The target is azurin.

Target sequence: MKKFLLTTAVVALTTGISVADTKADAAKADVKVTITGNDQMKYDKGEIEAKAGQTIAITFKNIGALPKEAMGHNVVILKPGSDIVKFAIGGVANKAGDYLPLDPALAALVVAKTKILGPKEEETIVFKAGAAGDYPFLCTFPGHFGIMKGVLKVK

Starting nanobody (VHH), numbered sequentially along the chain: QVQLQESGGGLVQPGSSLRLSCAASGFDFSLFNMHWVRQAPGKGPEWVSIIMGLGGTTNYATSVKGRFSISRDNPSKTLYLQMNSLRPEDSAVYYCARPNPDGKSPDIWDIFGYRGQGTQVTVSS

Predicted structure:
């Protein structure tokens, strides 16, 4: 009994607790988008559109076959005006933390994020669009952001 | 033009060590993640290791972790693979590789379209 409860509670201490809740929330989202990342270090989409205040569901799929350790991908959405290069470089040593920067000023730029996904994995994130602006998004796996980047345009 | 040239392979006994080298040219070496990929006769290719251009973090396939060590020297544009405690199942052609962002195929050799001719490692008792 405690072993099953602890497993559920431990997963809940990170981000996994809301998988079922995330699916229900995604079904209600105003904007629903699927983005893929592949073994060629490319997203299939570079632009997402939303309006201020809308709920956005992004389903990210790593459609590659290479191990996460070789070619992992995520989607990290930053506040308007964020320096993508500084953000990406700030995280390159943080393997255990999905290559997200630990510097509090950089960490505060994150609006929404997926984990680094391995091959054939997927994750859905649900978040509310903020004020109008251009929200950059990127993959933080070191070296990927030069190609794997885009913009969420909130109008 | 991207060019990669592997060297340092050979015939060795189990338990031996080898150090592979890879000379790189034709691109800004320090900015790119570099990989080792190997292929044994009659088998599909196997990813072995990565070293990041930014930050220098390394990762390894489970089959080699703890025995192999990847490193790079950015001034000389050289990638290395130190292979310790070699086993017969490590026998393969080893390729130094960089990802090819212009490919569209899930085939590993299209993904690692920038590679040399390889260097043969044979581990036999």
């Amino acid at each position: 009994m405690k072993k099953f409860l602890l497993t559920t509670a431990v997963v809940a201490l990170t981000t996994g607790i809301s998988v079922a809740d995330t699916k229900a929330d995604a079904a209600k989202a105003d904007v629903k988008v699927t983005i893929t990342g592949n073994d060629q270090m490319k997203y299939d989409k570079g632009e997402i559109e939303a309006k201020a205040g809308q709920t956005i569901a992004i389903t990210f799929k790593n459609i590659g076959a290479l191990p996460k350790e070789a070619m992992g991908h995520n989607v990290v959405i930053l506040k308007p005006g964020s320096d993508i290069v500084k953000f990406a470089i700030g995280g390159v040593a943080n393997k255990a933390g999905d290559y997200l920067p630990l510097d509090p000023a950089l960490a505060a730029l994150v609006v929404a994020k997926t984990k680094i996904l391995g091959p054939k994995e997927e994750e859905t994130i649900v978040f509310k669009a903020g004020a109008a602006g251009d929200y950059p998004f990127l993959c933080t796996f070191p070296g990927h952001f030069g190609i794997m980047k885009g913009v969420l345009k909130v109008k | 033009q991207v060019q990669l040239q592997e060297s340092g392979g050979g015939l060795v006994q189990p338990g031996s060590s080898l150090r592979l080298s890879c000379a790189a040219s034709g691109f800004d070496f320090s900015l790119f993640n570099m990989h080792w990929v190997r292929q044994a006769p009659g088998k599909g290719p196997e990813w072995v290791s990565i070293i990041m251009g930014l930050g220098g973090t390394t990762n390894y396939a489970t089959s080699v972790k703890g025995r192999f060590s990847i490193s790079r020297d950015n001034p000389s544009k050289t990638l290395y693979l130190q292979m310790n405690s070699l086993r017969p199942e490590d026998s393969a052609v080893y390729y130094c590789a960089r990802p090819n962002p212009d490919g569209k195929s899930p085939d590993i050799w299209d993904i690692f379209g920038y590679r040399g001719q390889g260097t043969q490692v044979t581990v036999s008792s």

All structures and outcomes here come from computational prediction, not measurement, and real binding may differ.

## Round 1: T58G and I111H

In the nanobody, the backbone of CDR2 residue T58 hydrogen-bonds to target K95, and CDR3 residue I111 rests against target D39. With both swapped, the design is predicted to bind far worse than the start, which remains the current lead. No reliable complex emerges, and either swap could be responsible.

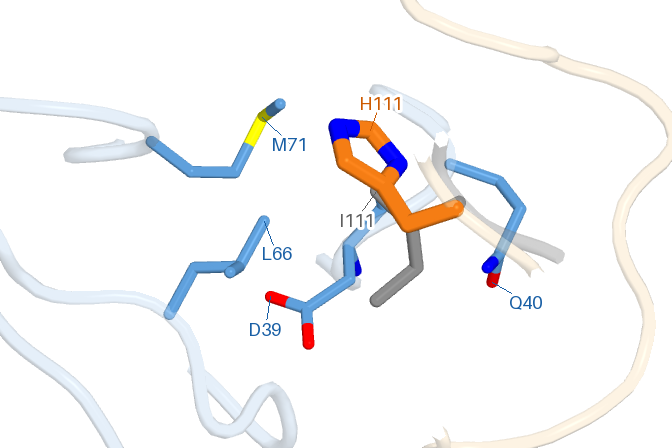
I111H, with the old side chain gray, the new one orange, and target D39, Q40, L66 and M71 blue. Throughout, dashed lines are the polar contacts of just the one model drawn; some don't hold up in repeat predictions, and the text doesn't count them.

## Round 2: I111F

The isoleucine against target D39 becomes phenylalanine. Predicted binding is far worse, and the nanobody cannot be placed with confidence. Both side chains are hydrophobic, so size or shape probably matters here.

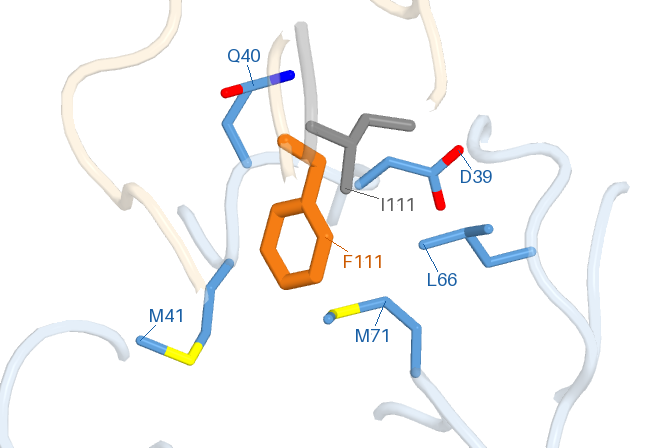
I111F beside target D39, Q40, M41, L66 and M71.

## Round 3: T58F and P101S

Binder T58 bonds through its backbone to target K95, while CDR3's P101 makes a backbone hydrogen bond to target K42 and leans on I147. The pair of swaps is predicted to bind far worse. The pose is uncertain; losing proline may loosen CDR3, but its effect cannot be separated from that of T58F.

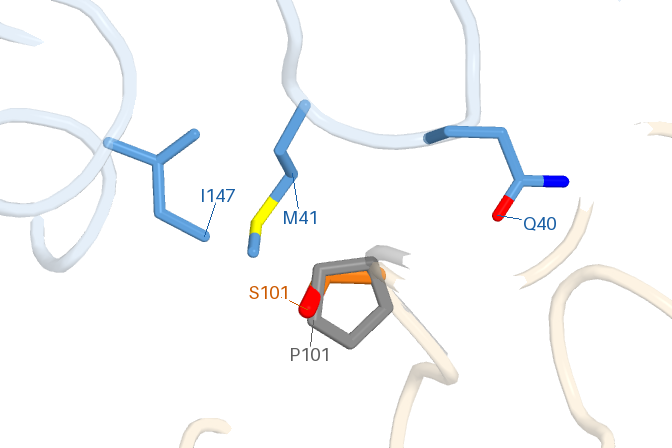
P101S near target Q40, M41 and I147.

## Round 4: M52L and I111D

CDR2's M52 lies against target F141 and P142, and binder I111 against target D39. This variant is expected to bind far worse and has no dependable pose. An aspartate beside target D39 could be repelled, though the branched leucine might also fit poorly.

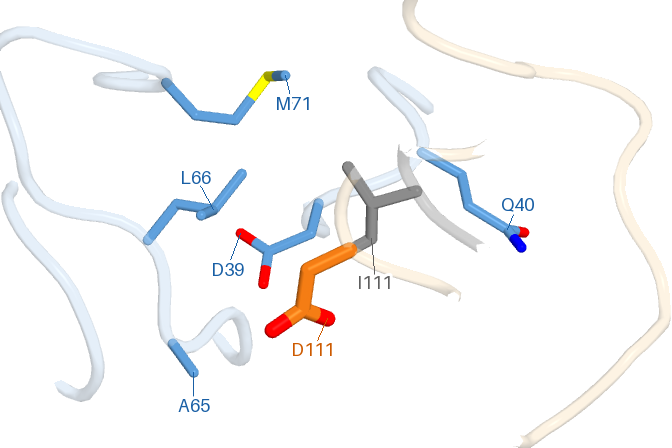
I111D with target D39, Q40, A65, L66 and M71.

## Round 5: N33D

N33, in CDR1, hydrogen-bonds to the backbone of target P142. Aspartate here is predicted to bind far worse, leaving the complex unresolved. It has nearly the shape of asparagine but cannot donate a hydrogen bond to a backbone carbonyl, a likely cause.

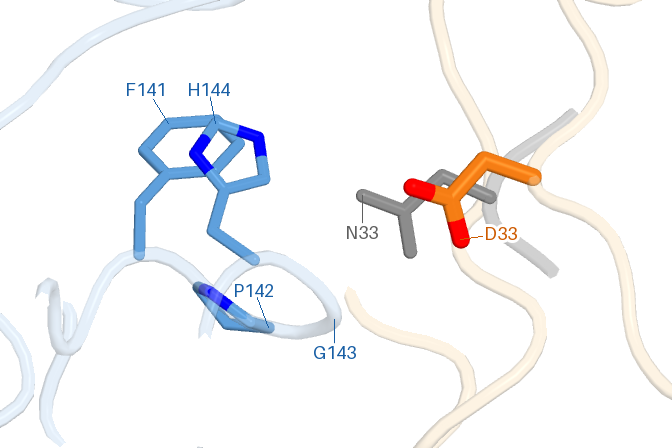
N33D beside target F141, P142, G143 and H144.

## Round 6: N33V

Valine replaces the same asparagine, the partner of the target P142 backbone. The prediction is far worse binding, with no trustworthy placement. A charged and a nonpolar replacement both fail, which points to the hydrogen-bond donor that each lacks.

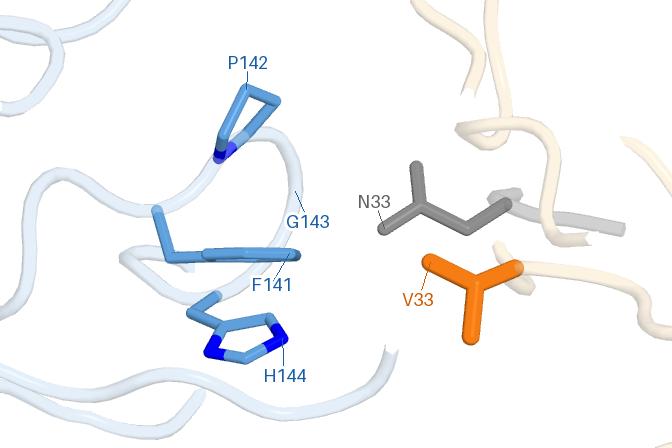
N33V beside target F141, P142, G143 and H144.

## Round 7: L54D

CDR2's L54 sits against target V92 and F145. With aspartate there, the nanobody is predicted to bind far worse. No clear pose results, plausibly because burying a charge against these nonpolar side chains is costly.

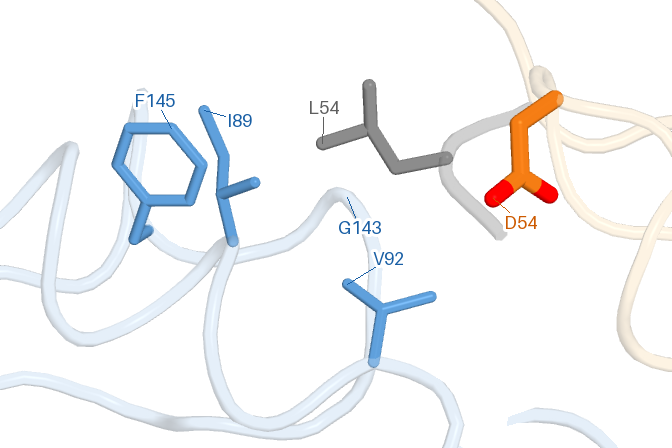
L54D near target I89, V92, G143 and F145.

## Round 8: H35I and T57D

CDR1's H35 only grazes target A70, whereas CDR2's T57 hydrogen-bonds to the backbone of target V92 and contacts K95. Together the swaps make predicted binding far worse. Without a credible complex, there are no contacts to show which is responsible.

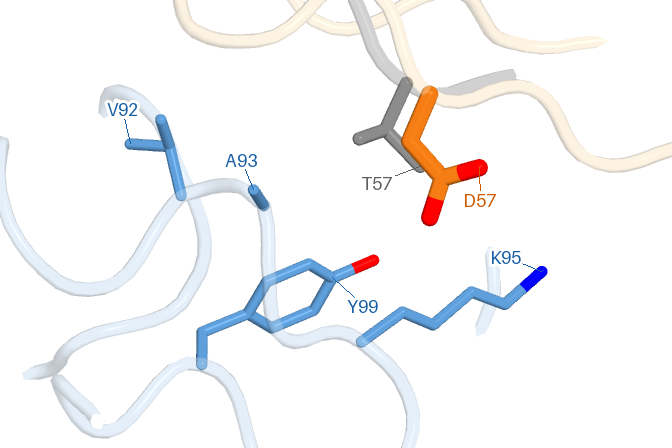
T57D with target V92, A93, K95 and Y99.

## Round 9: L54F and G103A

Binder L54 contacts target V92 and F145, and CDR3's G103 brushes target Q40. The variant is predicted to bind worse. F54 keeps target V92 but trades F145 for G143, while A103 gains a backbone hydrogen bond to target Q40 and binder S105 loses its own. The ring may suit this patch less well than leucine, although neither swap is tested alone.

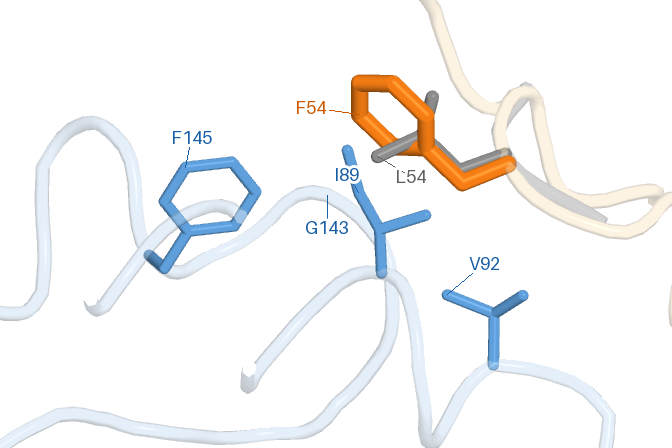
L54F near target I89, V92, G143 and F145.

## Round 10: G103L

The glycine that skims target Q40 becomes leucine. Far worse binding is predicted, and the pose is unreliable. Since alanine still allows a defined complex, this part of the loop may have room only for a small side chain.

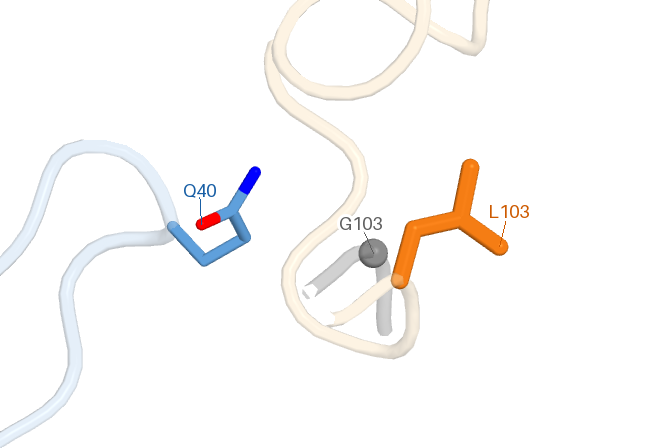
G103L next to target Q40.

## Round 11: M52F and G103A

Binder M52 rests on target F141 and P142, and binder G103 lightly touches target Q40. This design is predicted to bind better and becomes the current lead. F52 keeps both contacts and adds target Y99. A103 again takes over the bond to target Q40 from S105, and binder I50 loosens from target A70. An aromatic ring plausibly suits these ring-bearing neighbours, but the credit belongs to the pair of swaps.

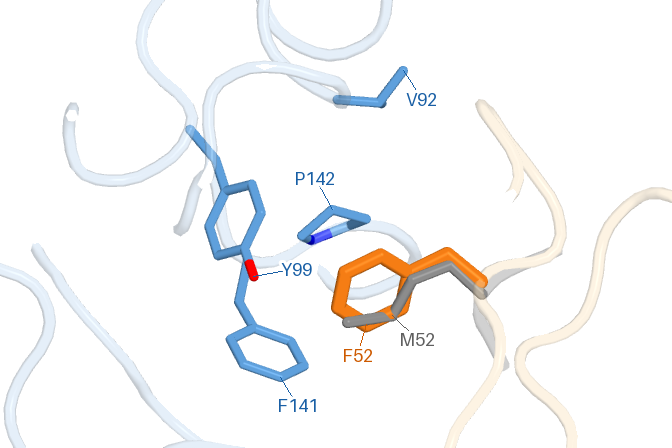
M52F among target V92, Y99, F141 and P142.

## Round 12: F52A and L54I

In the current lead, F52 meets target Y99, F141 and P142, and L54 meets target V92. Swapping both gives far worse predicted binding and no well-defined complex. Alanine probably leaves a gap where the ring was, though isoleucine's different branching may contribute.

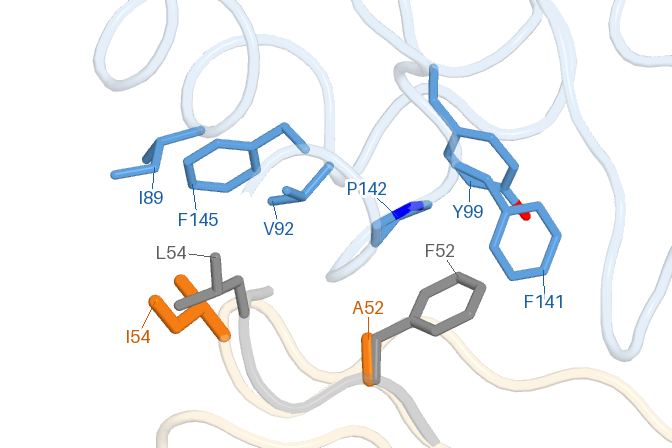
F52A and L54I laid onto the earlier design's pose, with target I89, V92, Y99, F141, P142 and F145.

## Round 13: I50H and L54F

CDR2's I50 now makes only glancing contact with target E69, A70 and F141, while binder L54 rests on target V92. The result is predicted to bind far worse and cannot be reliably positioned. L54F also appears in round 9's milder loss, so a polar histidine may add a penalty, but the backgrounds differ.

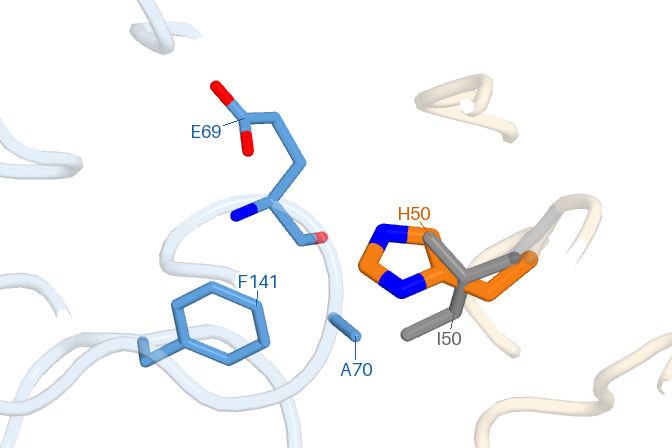
I50H laid onto the earlier design's pose, with target E69, A70 and F141.

## Round 14: N33P and F52P

Prolines replace binder N33, which bonds to the target P142 backbone, and binder F52, which contacts target Y99, F141 and P142. Binding is expected to be far worse. No convincing pose remains, perhaps because a donor and an aromatic ring are lost while two loops are constrained.

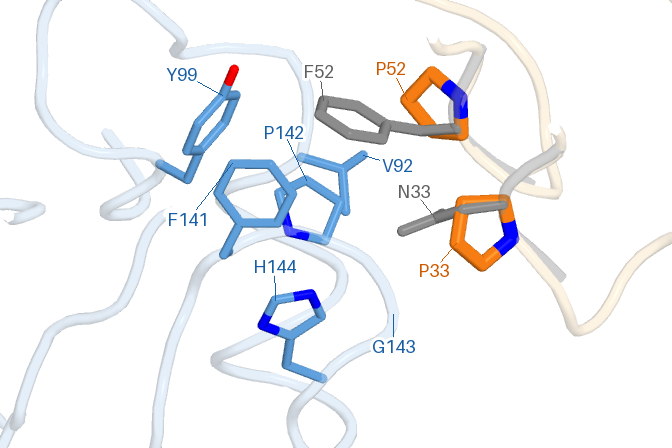
N33P and F52P laid onto the earlier design's pose, with target V92, Y99 and F141 to H144.

## Round 15: P99I and K104E

In CDR3, P99 has no stable target contact in the current lead, and K104 just reaches target Q40. The variant is predicted to bind better, so both swaps carry forward. I99 now lies against target M71, while E104 still only grazes Q40. Binder L54 gains target I89, and binder P101 loses its bond to target K42. The added hydrophobic contact is a plausible reason, though the charge reversal may also count.

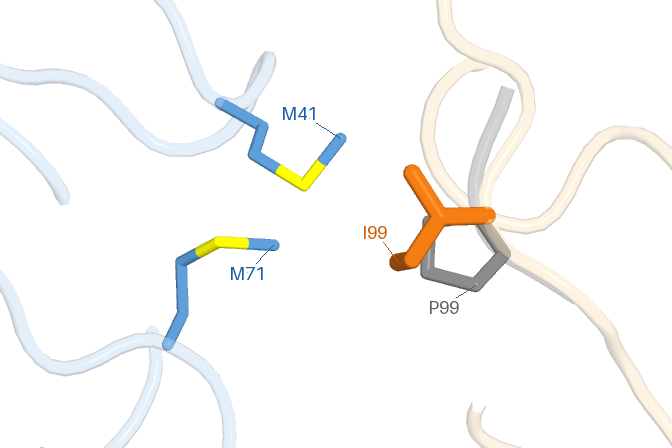
P99I beside target M41 and M71.

## Round 16: P106D

CDR3's P106 has marginal contact with target Q40. Compared with the current lead, the aspartate variant is predicted to bind worse. D106 touches Q40 just as lightly. Elsewhere, binder P101 regains its bond to target K42, but binder L54 loses target I89 and V92. Proline may hold a loop shape that affects how the whole nanobody sits.

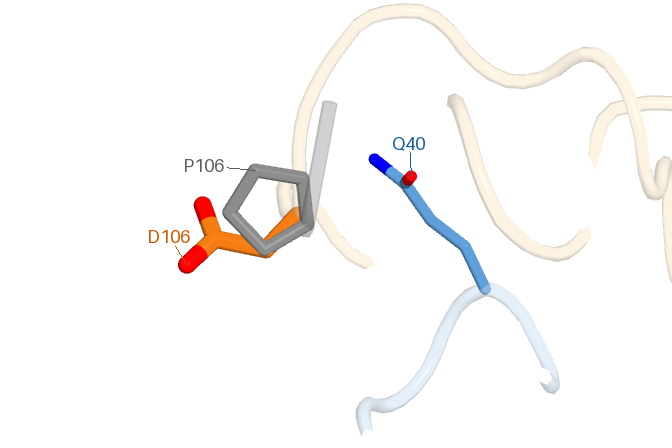
P106D next to target Q40.

## Round 17: S30E

S30, in CDR1, makes no lasting contact with the target. Glutamate is predicted to bind better, and this design becomes the current lead. E30 has no steady partner either, and binder L54 loses target I89, so the contacts do not explain the gain.

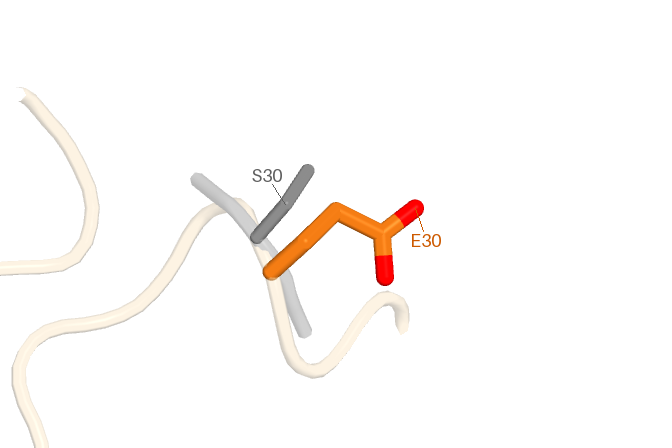
S30E, with no target residue close enough to be drawn.

## Round 18: T57G and W109L

Binder T57 by now only brushes target V92, A93 and K95, and CDR3's W109 has no consistent target contact. Predicted binding is better, and both swaps are kept. Neither new residue steadily touches the target, but binder D102 gains a salt bridge to target K42, while binder T58 loses its backbone bond to target K95. The swaps may act indirectly by letting the loops resettle; their separate shares are unknown.

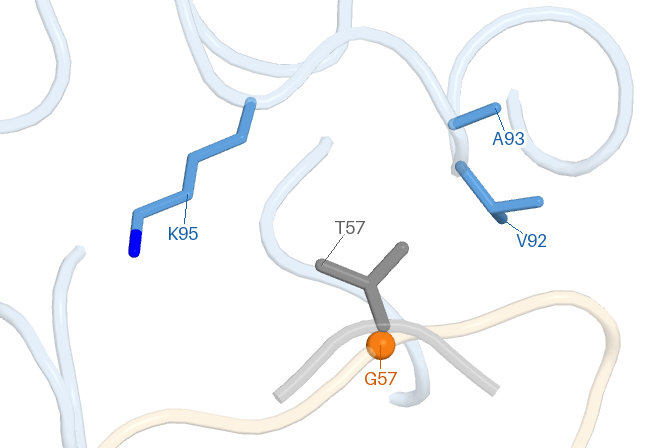
T57G near target V92, A93 and K95.

## The final design

The best design carries S30E, M52F, T57G, P99I, G103A, K104E and W109L. It is predicted to bind far better than the start, with a confidently modelled interface.

Final sequence: QVQLQESGGGLVQPGSSLRLSCAASGFDFELFNMHWVRQAPGKGPEWVSIIFGLGGGTNYATSVKGRFSISRDNPSKTLYLQMNSLRPEDSAVYYCARINPDAESPDILDIFGYRGQGTQVTVSS

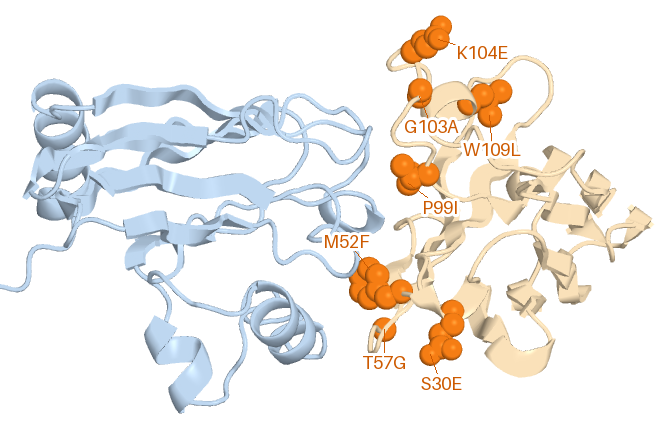
The final complex, with the target pale blue, the binder pale orange and side chains that differ from the start as orange spheres.

## What the predictions favor

Around target F141 and P142, the predictions favor a hydrogen-bond donor, asparagine, at binder position 33 and a large hydrophobic side chain at 52, where phenylalanine also reaches target Y99. Leucine remains the preferred residue at binder 54. Framework W47 lies against target E69 and A70, and CDR2's N59 hydrogen-bonds to the target's E69 backbone and K95, though neither binder position is varied.

In CDR3, hydrophobic side chains carry much of the interface: I99 on target M71, P101 on target I147, I108 and F112 on target L66, and I111 on target D39 and Q40. The acidic D102 and the P101 backbone both engage target K42. A small residue at 103 and proline at 106 appear to suit this loop.

The single swaps argue against removing the donor at binder 33, putting an acid at 54 or 106, and adding a bulky side chain at 103 or an aromatic ring at 111. Apart from the enlargement at 52, every retained swap falls where the old residue had little or no target contact at the time. The predictions thus favor preserving the main anchors and varying the loosely engaged positions around them.